Client: The target is a bacterial ROK family protein, possibly just one domain of it. The site is a mostly helical surface with both charged and hydrophobic side chains.

Target sequence: MPNLGFDIGGTNLRVLRLNDDGSSSALQQQQHPNEPEAIISIVVKLARTLIQETTESITTIGVGCAGHVLPTGVIKSSPNLPNFIDFPLKQILEEEIQTQVLVENDANCSAWAEYQIGAG

Starting antibody Fv: VH: QVQLQQSGPRLVRPSQTLSLTCAISGDSISNSRSRWSWIRQSPSRGLEWLGRTEYNGSWNNYYAVSVKSRITVNPDTSRNQFTLQLNSVTPEDTALYYCARLVYLDDYGVAFDYWGQGTLVTVSS VL: QSALTQPASVSGSPGQSITISCTGTSSRPFLLIELSWYQQHPDKAPKVLLYDVSKRPSGVSSRFSGSKSGNTASLTISGLQAEDQADYHCSSYRFKGPSVFGGGTKLTVL

In silico complex, binder last:
Amino acid sequence: MPNLGFDIGGTNLRVLRLNDDGSSSALQQQQHPNEPEAIISIVVKLARTLIQETTESITTIGVGCAGHVLPTGVIKSSPNLPNFIDFPLKQILEEEIQTQVLVENDANCSAWAEYQIGAG
Amino acid sequence: QVQLQQSGPRLVRPSQTLSLTCAISGDSISNSRSRWSWIRQSPSRGLEWLGRTEYNGSWNNYYAVSVKSRITVNPDTSRNQFTLQLNSVTPEDTALYYCARLVYLDDYGVAFDYWGQGTLVTVSS
Amino acid sequence: QSALTQPASVSGSPGQSITISCTGTSSRPFLLIELSWYQQHPDKAPKVLLYDVSKRPSGVSSRFSGSKSGNTASLTISGLQAEDQADYHCSSYRFKGPSVFGGGTKLTVL
């Protein structure tokens, strides 16, 4: 189950702590320029910082984004992120963060909290 | 101010182990924002990152593929220093060796901000 | 061959602007996320100029600026001065993995 979540919207990116009891805590929100390289840089830097700073082990990162997400974690297409076409989001993030990443098309952190088991 | 002071032999025979020490003042080797690195420089290869040790609840080491089978970087918390051991050296290991601190300068960005004085090590019969 | 490619040399005249490139390989497309630049004068250790692509540590002149476009980072030196004659290196940090240096660029001030 993810214990850190990223919600990638069309203009904003939200970072949430995901608790075992199904609750979540908003950590921060920032804008992004809707470009894949910039979005990746923001997610990677935030994830690395949070992994370094928390006393609890971050073992799985959840990433939510609207659109057609393949089971492999590839973004086939996204209406809110038009430059994410056949984009290997899971692979890139796992390589840069060295932590398991789950990509879902159900991108709300509240939805993550509601579906804490297998919401995939 | 952070200072890195290097020590170790300047001449090593082929097949022996190259050992260098980097003593740290002005920072703790256990500082989780700092990574303790060895880098060497030669005319033929320029700057070459060799490896690092870092602490975040436990000690972790990362090594360049080119030397991974021969290198060890060890922290010594009691003396606030770290060492390089490079086994089975050849003349191609002749280089100027630096230790350096890789540190988070802000929430995201890292850089090698303090370097040792350098140790020119010659590997020759 | 390094995963970061720099030109071997560049030159410029005092007062001009010059740019030094650092290009990642296609097999590592996000290598430039944590990129830093270093200046090295002869017989001296490298000194950090920029980190996180474009940020300057305290004490570094605003004549040094950085940018990134696609898979290429650039160091720009404006108002070129004689003391800028040095070697320049880019480096990429990889979280829980190896760091890498570019091959280096010799800047000659004419």

How does this antibody meet the site?

Consultant: All structures and binding outcomes here come from computer prediction, not from laboratory measurement. Numbering runs sequentially along each chain, without an antibody scheme. Binder residues are marked VH or VL, and unmarked ones belong to the target.

VH Arg35 hydrogen-bonds to Gln52, VH Tyr104 rests against that same residue, and VH Tyr108 lies on Lys45 and Leu46. VL Phe30 covers Glu37, Ile40, Ile92 and Glu96, VL Phe95 meets Arg48 and Ile51, and VL Asp52 forms a salt bridge with Lys45. Each variant is built on and compared with the best design so far, the template.

Client: What does VL Glu34→Trp/Asp52→Glu do?

Consultant: It underperforms in silico. In the template, VL Glu34 grazes Lys45 and Arg48, while VL Asp52 pairs with Lys45. The variant has no reliable pose, but replacing an acid with a bulky ring may suit this basic patch poorly.

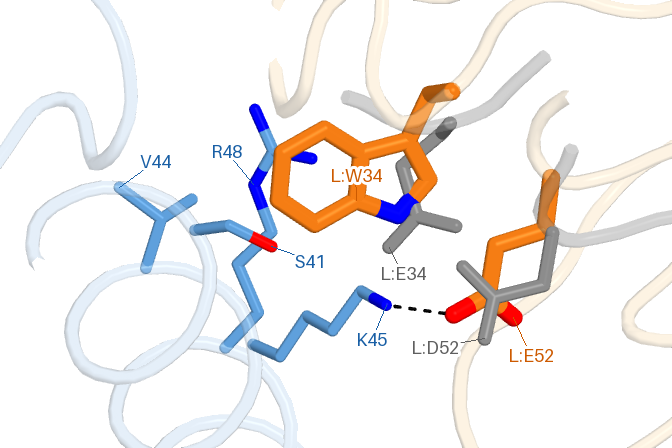
VL Glu34→Trp/Asp52→Glu near Lys45 and Arg48, with old side chains gray, new ones orange and target residues blue. Each close-up shows one of several predicted models, with close polar atoms joined by dashes; a bond that most other predictions lack is treated as absent in the text.

Client: And VH Arg35→Thr with VL Phe30→His/Asp52→Gln?

Consultant: That is a poorer predicted binder. It alters the partners of Gln52, the Ile40 patch and Lys45 together, and its new contacts are uncertain. A more polar ring or the missing negative charge could be responsible.

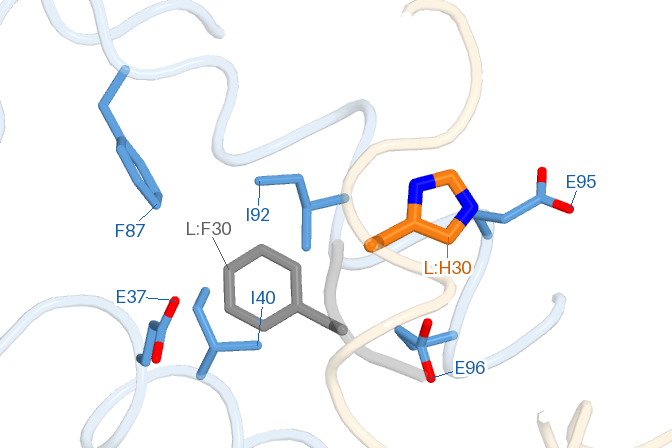
VL Phe30→His beside Glu37, Ile40, Ile92 and Glu96.

Client: What about VH Tyr108→His?

Consultant: The change is predicted to be beneficial and enters the template. In CDR-H3, tyrosine lies against Lys45 and Leu46. Histidine keeps the Lys45 contact and hydrogen-bonds to Thr49, so its smaller ring probably places a polar atom better for that hydroxyl.

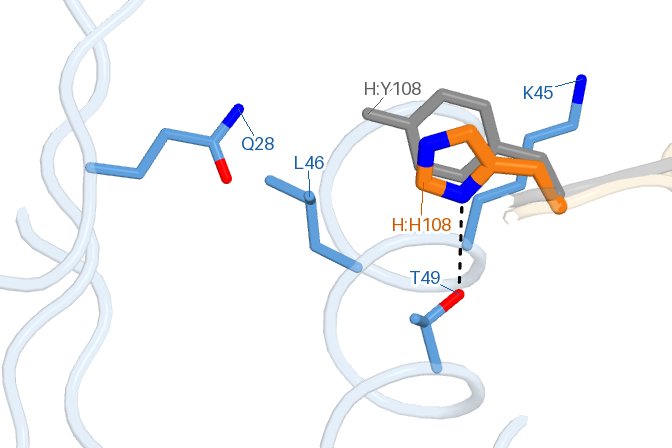
VH Tyr108→His with Lys45, Leu46 and Thr49.

Client: How does VH Arg35→Leu/His108→Tyr fare?

Consultant: It ranks lower, with no dependable pose. Leucine cannot make the side-chain hydrogen bond of VH Arg35 to Gln52, but undoing the favorable histidine beside Thr49 may be explanation enough.

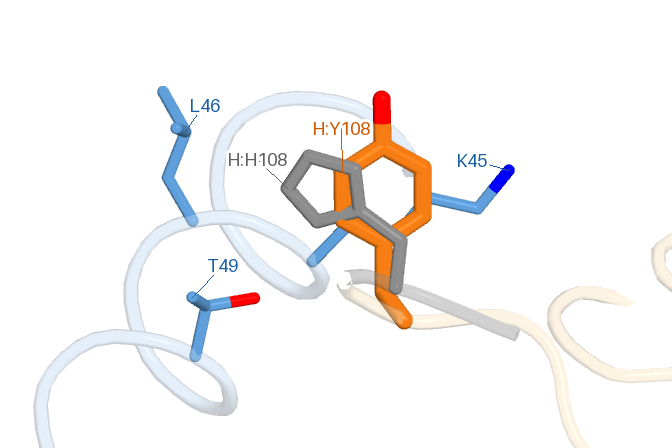
VH His108→Tyr beside Lys45, Leu46 and Thr49.

Client: And VL Arg28→Gly/Phe30→Leu/Phe95→Leu?

Consultant: That is far inferior by the score. Glycine removes the template's salt bridge to Glu95, and leucines replace the rings lying on the Ile40 patch and on Arg48 and Ile51. They may cover those surfaces less fully, though their placement is unresolved.

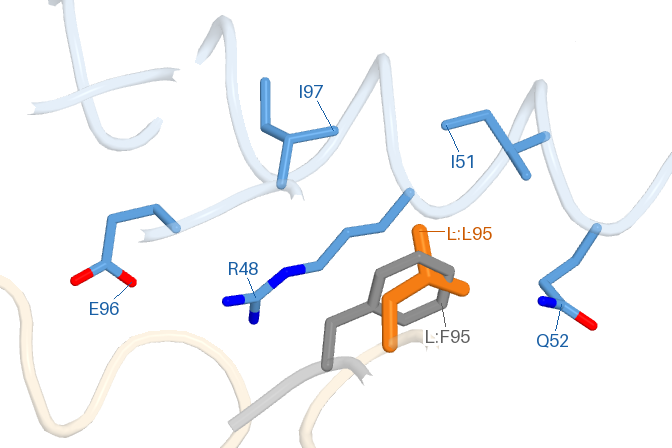
VL Phe95→Leu among Arg48, Ile51, Gln52 and Ile97.

Client: What happens with VL Arg94→Tyr?

Consultant: It is predicted to be strongly deleterious. This CDR-L3 arginine only brushes Glu95 and Gln98, and the variant cannot be placed confidently, so contacts do not explain the size of the drop. Positive charge near Glu95 and Glu96 may matter.

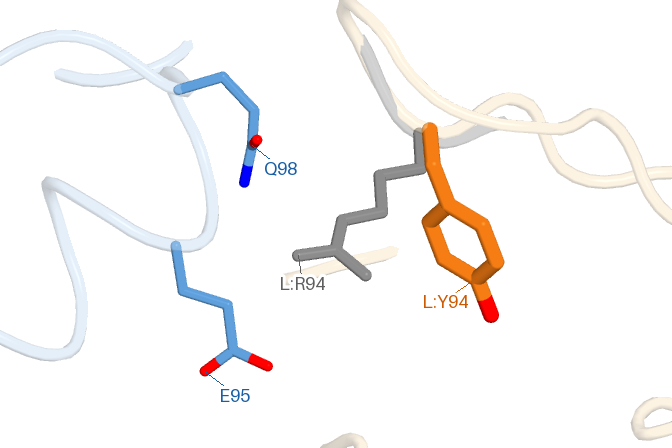
VL Arg94→Tyr near Glu95 and Gln98.

Client: How about VH Tyr104→Phe with VL Leu31→Pro/Glu34→Asp?

Consultant: This variant greatly outperforms the template in silico and replaces it. Without the hydroxyl, VH Phe104 contacts Arg48 as well as Gln52. VL Asp34 retains the salt bridge to Arg48 that glutamate makes in the outgoing template, and VL position 31 has no consistent contact either way.

Elsewhere, VL Phe30 gains Phe87, VL Ile33 gains Ser41, and VL Arg94 pairs with Glu96. Hydrogen bonds from VH Ser32 to Gln52 and VH His108 to Thr49 disappear, as does the bridge from VL Arg28 to Glu95. The interface seems to resettle, and no single change can take the credit.

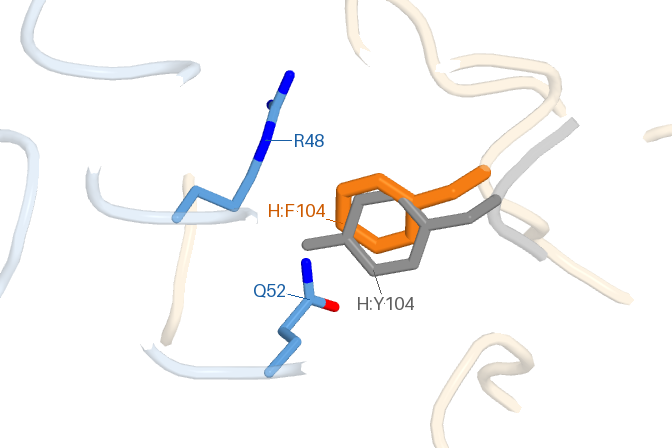
VH Tyr104→Phe beside Arg48 and Gln52.

Client: What of VH Asn56→Trp/Phe104→Val/Asp107→His?

Consultant: It is inferior by the score. VH position 56 trades a hydrogen bond to the Ile51 backbone for packing against Gln52. VH Val104 loses steady contact with Arg48 and Gln52, probably because it is too short, while VH position 107 stays marginal. VL Arg28 picks up Glu95, but the new Ser41 contact and Glu96 bridge go.

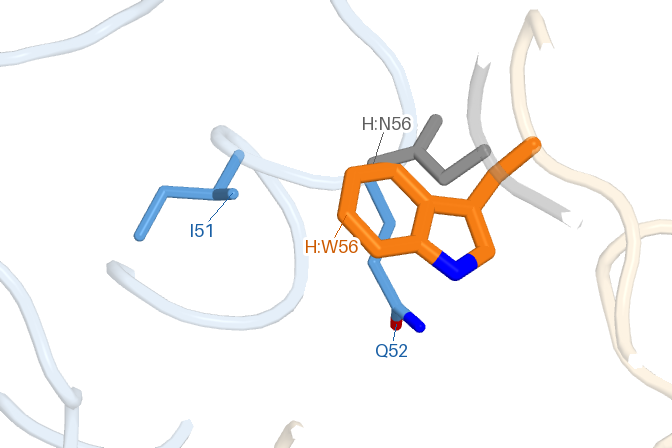
VH Asn56→Trp near Ile51 and Gln52.

Client: And VH His108→Tyr with VL Lys96→Tyr?

Consultant: That is a much poorer predicted binder. The template's residues touch Lys45 and Gln98 respectively, and neither tyrosine can be positioned reliably. Tyrosine is already disfavored at VH 108, so the share owed to the VL change is unclear.

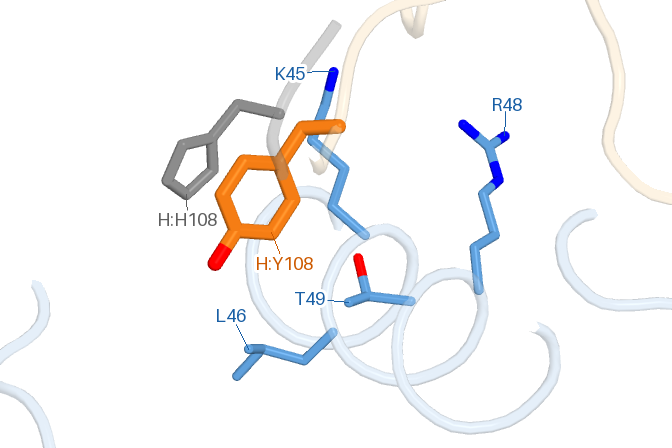
VH His108→Tyr with Lys45, Leu46, Arg48 and Thr49.

Client: Where does VL Arg94→His/Phe95→Glu rank?

Consultant: Far lower. In the template, VL Arg94 bridges to Glu95 and Glu96, and VL Phe95 nestles among Arg48, Ile51, Gln52 and Ile97. No trustworthy pose emerges, but the pair plausibly sacrifices both charge matching and hydrophobic burial.

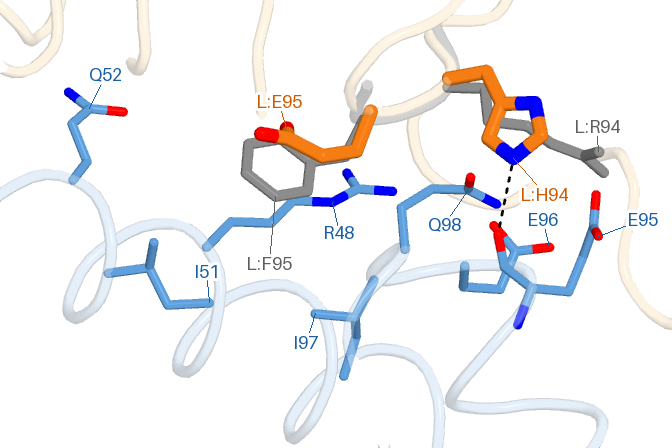
VL Arg94→His/Phe95→Glu near Arg48, Ile51, Glu95, Glu96 and Ile97.

Client: What does VH Arg35→Glu/Asp106→Ile do?

Consultant: It gives a better predicted binder, which becomes the template. VH Glu35 only skims Gln52, where arginine makes a hydrogen bond, and VH position 106 has no stable contact before or after. The gains lie elsewhere: VH Asn56 hydrogen-bonds to Gln52, and VH His108 both packs against and hydrogen-bonds to Thr49. The benefit looks indirect and cannot be assigned to either change.

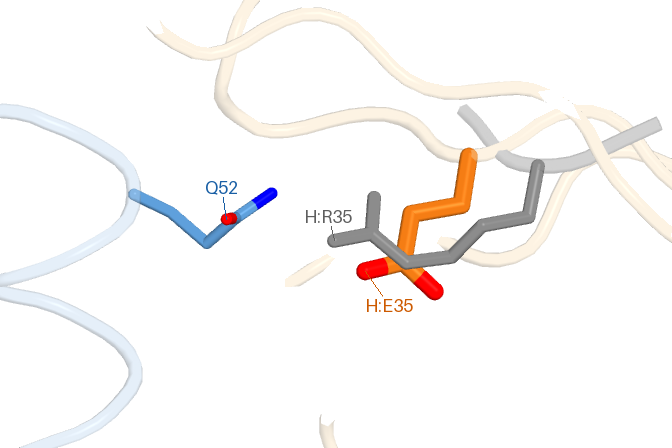
VH Arg35→Glu beside Gln52.

Client: And VH His108→Glu with VL Pro29→Leu?

Consultant: The pair underperforms in silico. VH Glu108 still lies along Lys45, Leu46 and Thr49, but the hydrogen bonds to Arg48 and Thr49 are gone. VL Leu29 touches Ile92 as proline does. VH Ser32 and VH Arg33 gain packing with Glu53, while hydrogen bonds to Gln52 and the bridge from VL Arg94 to Glu95 are lost. Packing apparently does not make up for those polar links.

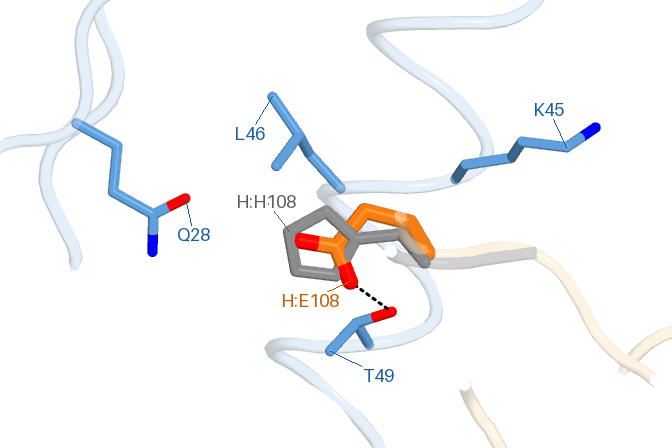
VH His108→Glu with Lys45, Leu46 and Thr49.

Client: How does VH Ser32→His with VL Phe30→Thr/Tyr93→His compare?

Consultant: It is predicted to be highly deleterious. VL Phe30 spans Pro36, Glu37, Ile40, Phe87 and Ile92, whereas threonine keeps only Ile40 and hydrogen-bonds to Glu96. VL His93 loses the tyrosine's contact with Arg48, and VH Asn56 leaves Gln52. VH His32 keeps a hydrogen bond to Gln52 and adds contacts with Glu53 and Thr55, but the lost aromatic packing probably outweighs such gains.

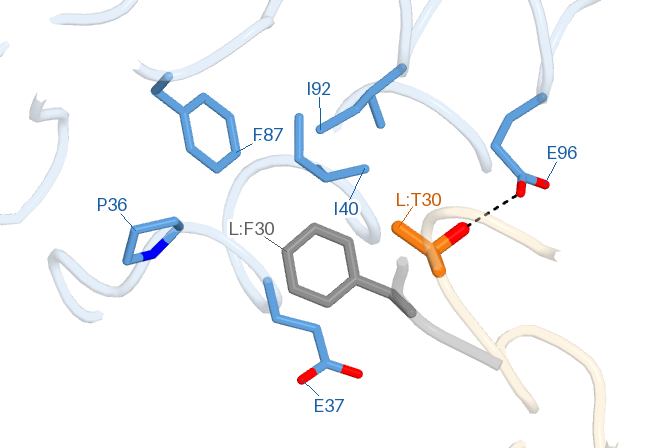
VL Phe30→Thr among Pro36, Ile40, Phe87, Ile92 and Glu96.

Client: What about VL Phe30→Tyr/Asp34→Leu/Arg94→Asp?

Consultant: By the score it is far inferior, and its binding geometry is uncertain. It adds a hydroxyl at the hydrophobic patch, removes the acid paired with Arg48, and reverses the charge facing Glu95 and Glu96. Any of these could hurt.

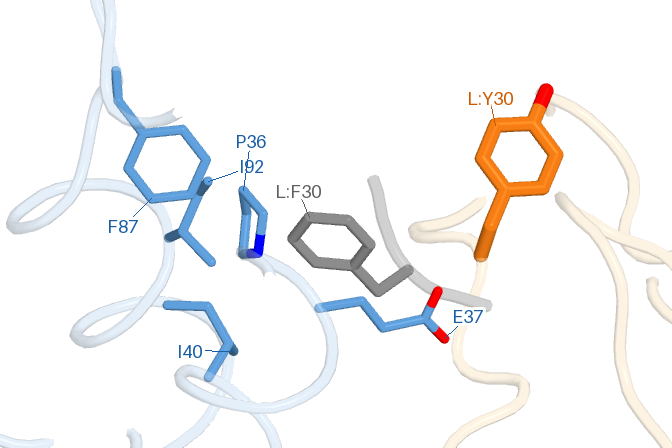
VL Phe30→Tyr laid onto the template's pose, near Pro36, Ile40, Phe87 and Ile92.

Client: And VL Ile33→Leu/Asp34→Glu/Phe95→Leu?

Consultant: That ranks much lower. In the template, these residues respectively touch Ser41, pair with Arg48 and cover the surface around Ile51. The new contacts cannot be read reliably. Glutamate at VL 34 reaches Arg48 in an earlier template, so the lost ring is a plausible suspect, though it is not isolated.

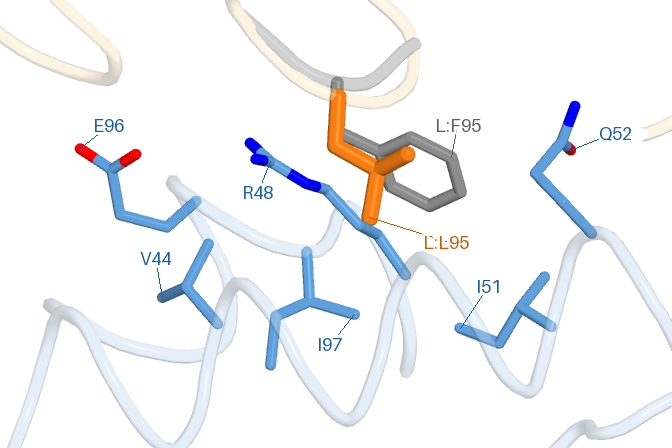
VL Phe95→Leu overlaid on the template's pose, with Arg48, Ile51, Gln52 and Ile97.

Client: How does VL Ile33→His/Tyr93→Trp fare?

Consultant: It underperforms badly in silico. VL Ile33 sits against Ser41 and VL Tyr93 against Arg48. Bulkier replacements might crowd these spots, but there is no convincing pose to confirm that.

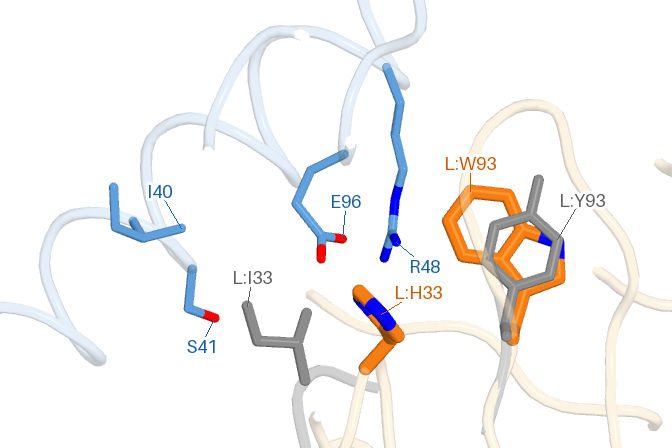
VL Ile33→His/Tyr93→Trp placed on the template's pose, near Ile40, Ser41, Arg48 and Glu96.

Client: Which design ranks highest overall?

Consultant: The one carrying VH Arg35→Glu/Tyr104→Phe/Asp106→Ile/Tyr108→His and VL Leu31→Pro/Glu34→Asp. It is a far better predicted binder than the start, with an interface modelled at moderate confidence.

Its sequence: VH: QVQLQQSGPRLVRPSQTLSLTCAISGDSISNSRSEWSWIRQSPSRGLEWLGRTEYNGSWNNYYAVSVKSRITVNPDTSRNQFTLQLNSVTPEDTALYYCARLVFLIDHGVAFDYWGQGTLVTVSS VL: QSALTQPASVSGSPGQSITISCTGTSSRPFPLIDLSWYQQHPDKAPKVLLYDVSKRPSGVSSRFSGSKSGNTASLTISGLQAEDQADYHCSSYRFKGPSVFGGGTKLTVL

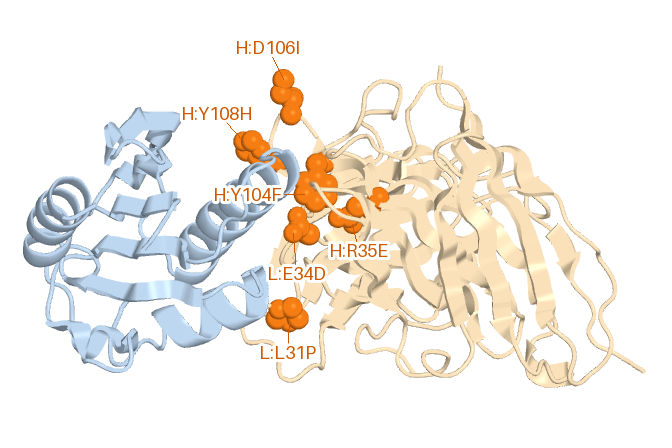
The whole final complex, with the target pale blue, the binder pale orange and side chains that differ from the start as orange spheres.

Client: So what does this target want from a binder?

Consultant: The predictions favor aromatic packing flanked by matched charges. Phenylalanine suits VL 30 over Ile40, Phe87 and Ile92, VL 95 by Ile51 and Ile97, and VH 104 along Arg48, Thr49 and Gln52. VL Tyr93 and VL Ile33 add packing against Arg48 and Ser41.

For charge, they favor aspartates at VL 34 and VL 52, facing Arg48 and Lys45, and arginine at VL 94, facing Glu95 and Glu96. For hydrogen bonding, they favor VH His108 at Thr49, with VH Ser32 and VH Asn56 at Gln52.

They disfavor shrinking the phenylalanines, enlarging VL 33 and VL 93 together, removing the matched charges, and putting tyrosine or glutamate at VH 108. Only the preferences for VH His108 and VL Arg94 rest on single changes, and the others are inferred from combined changes and modelled contacts.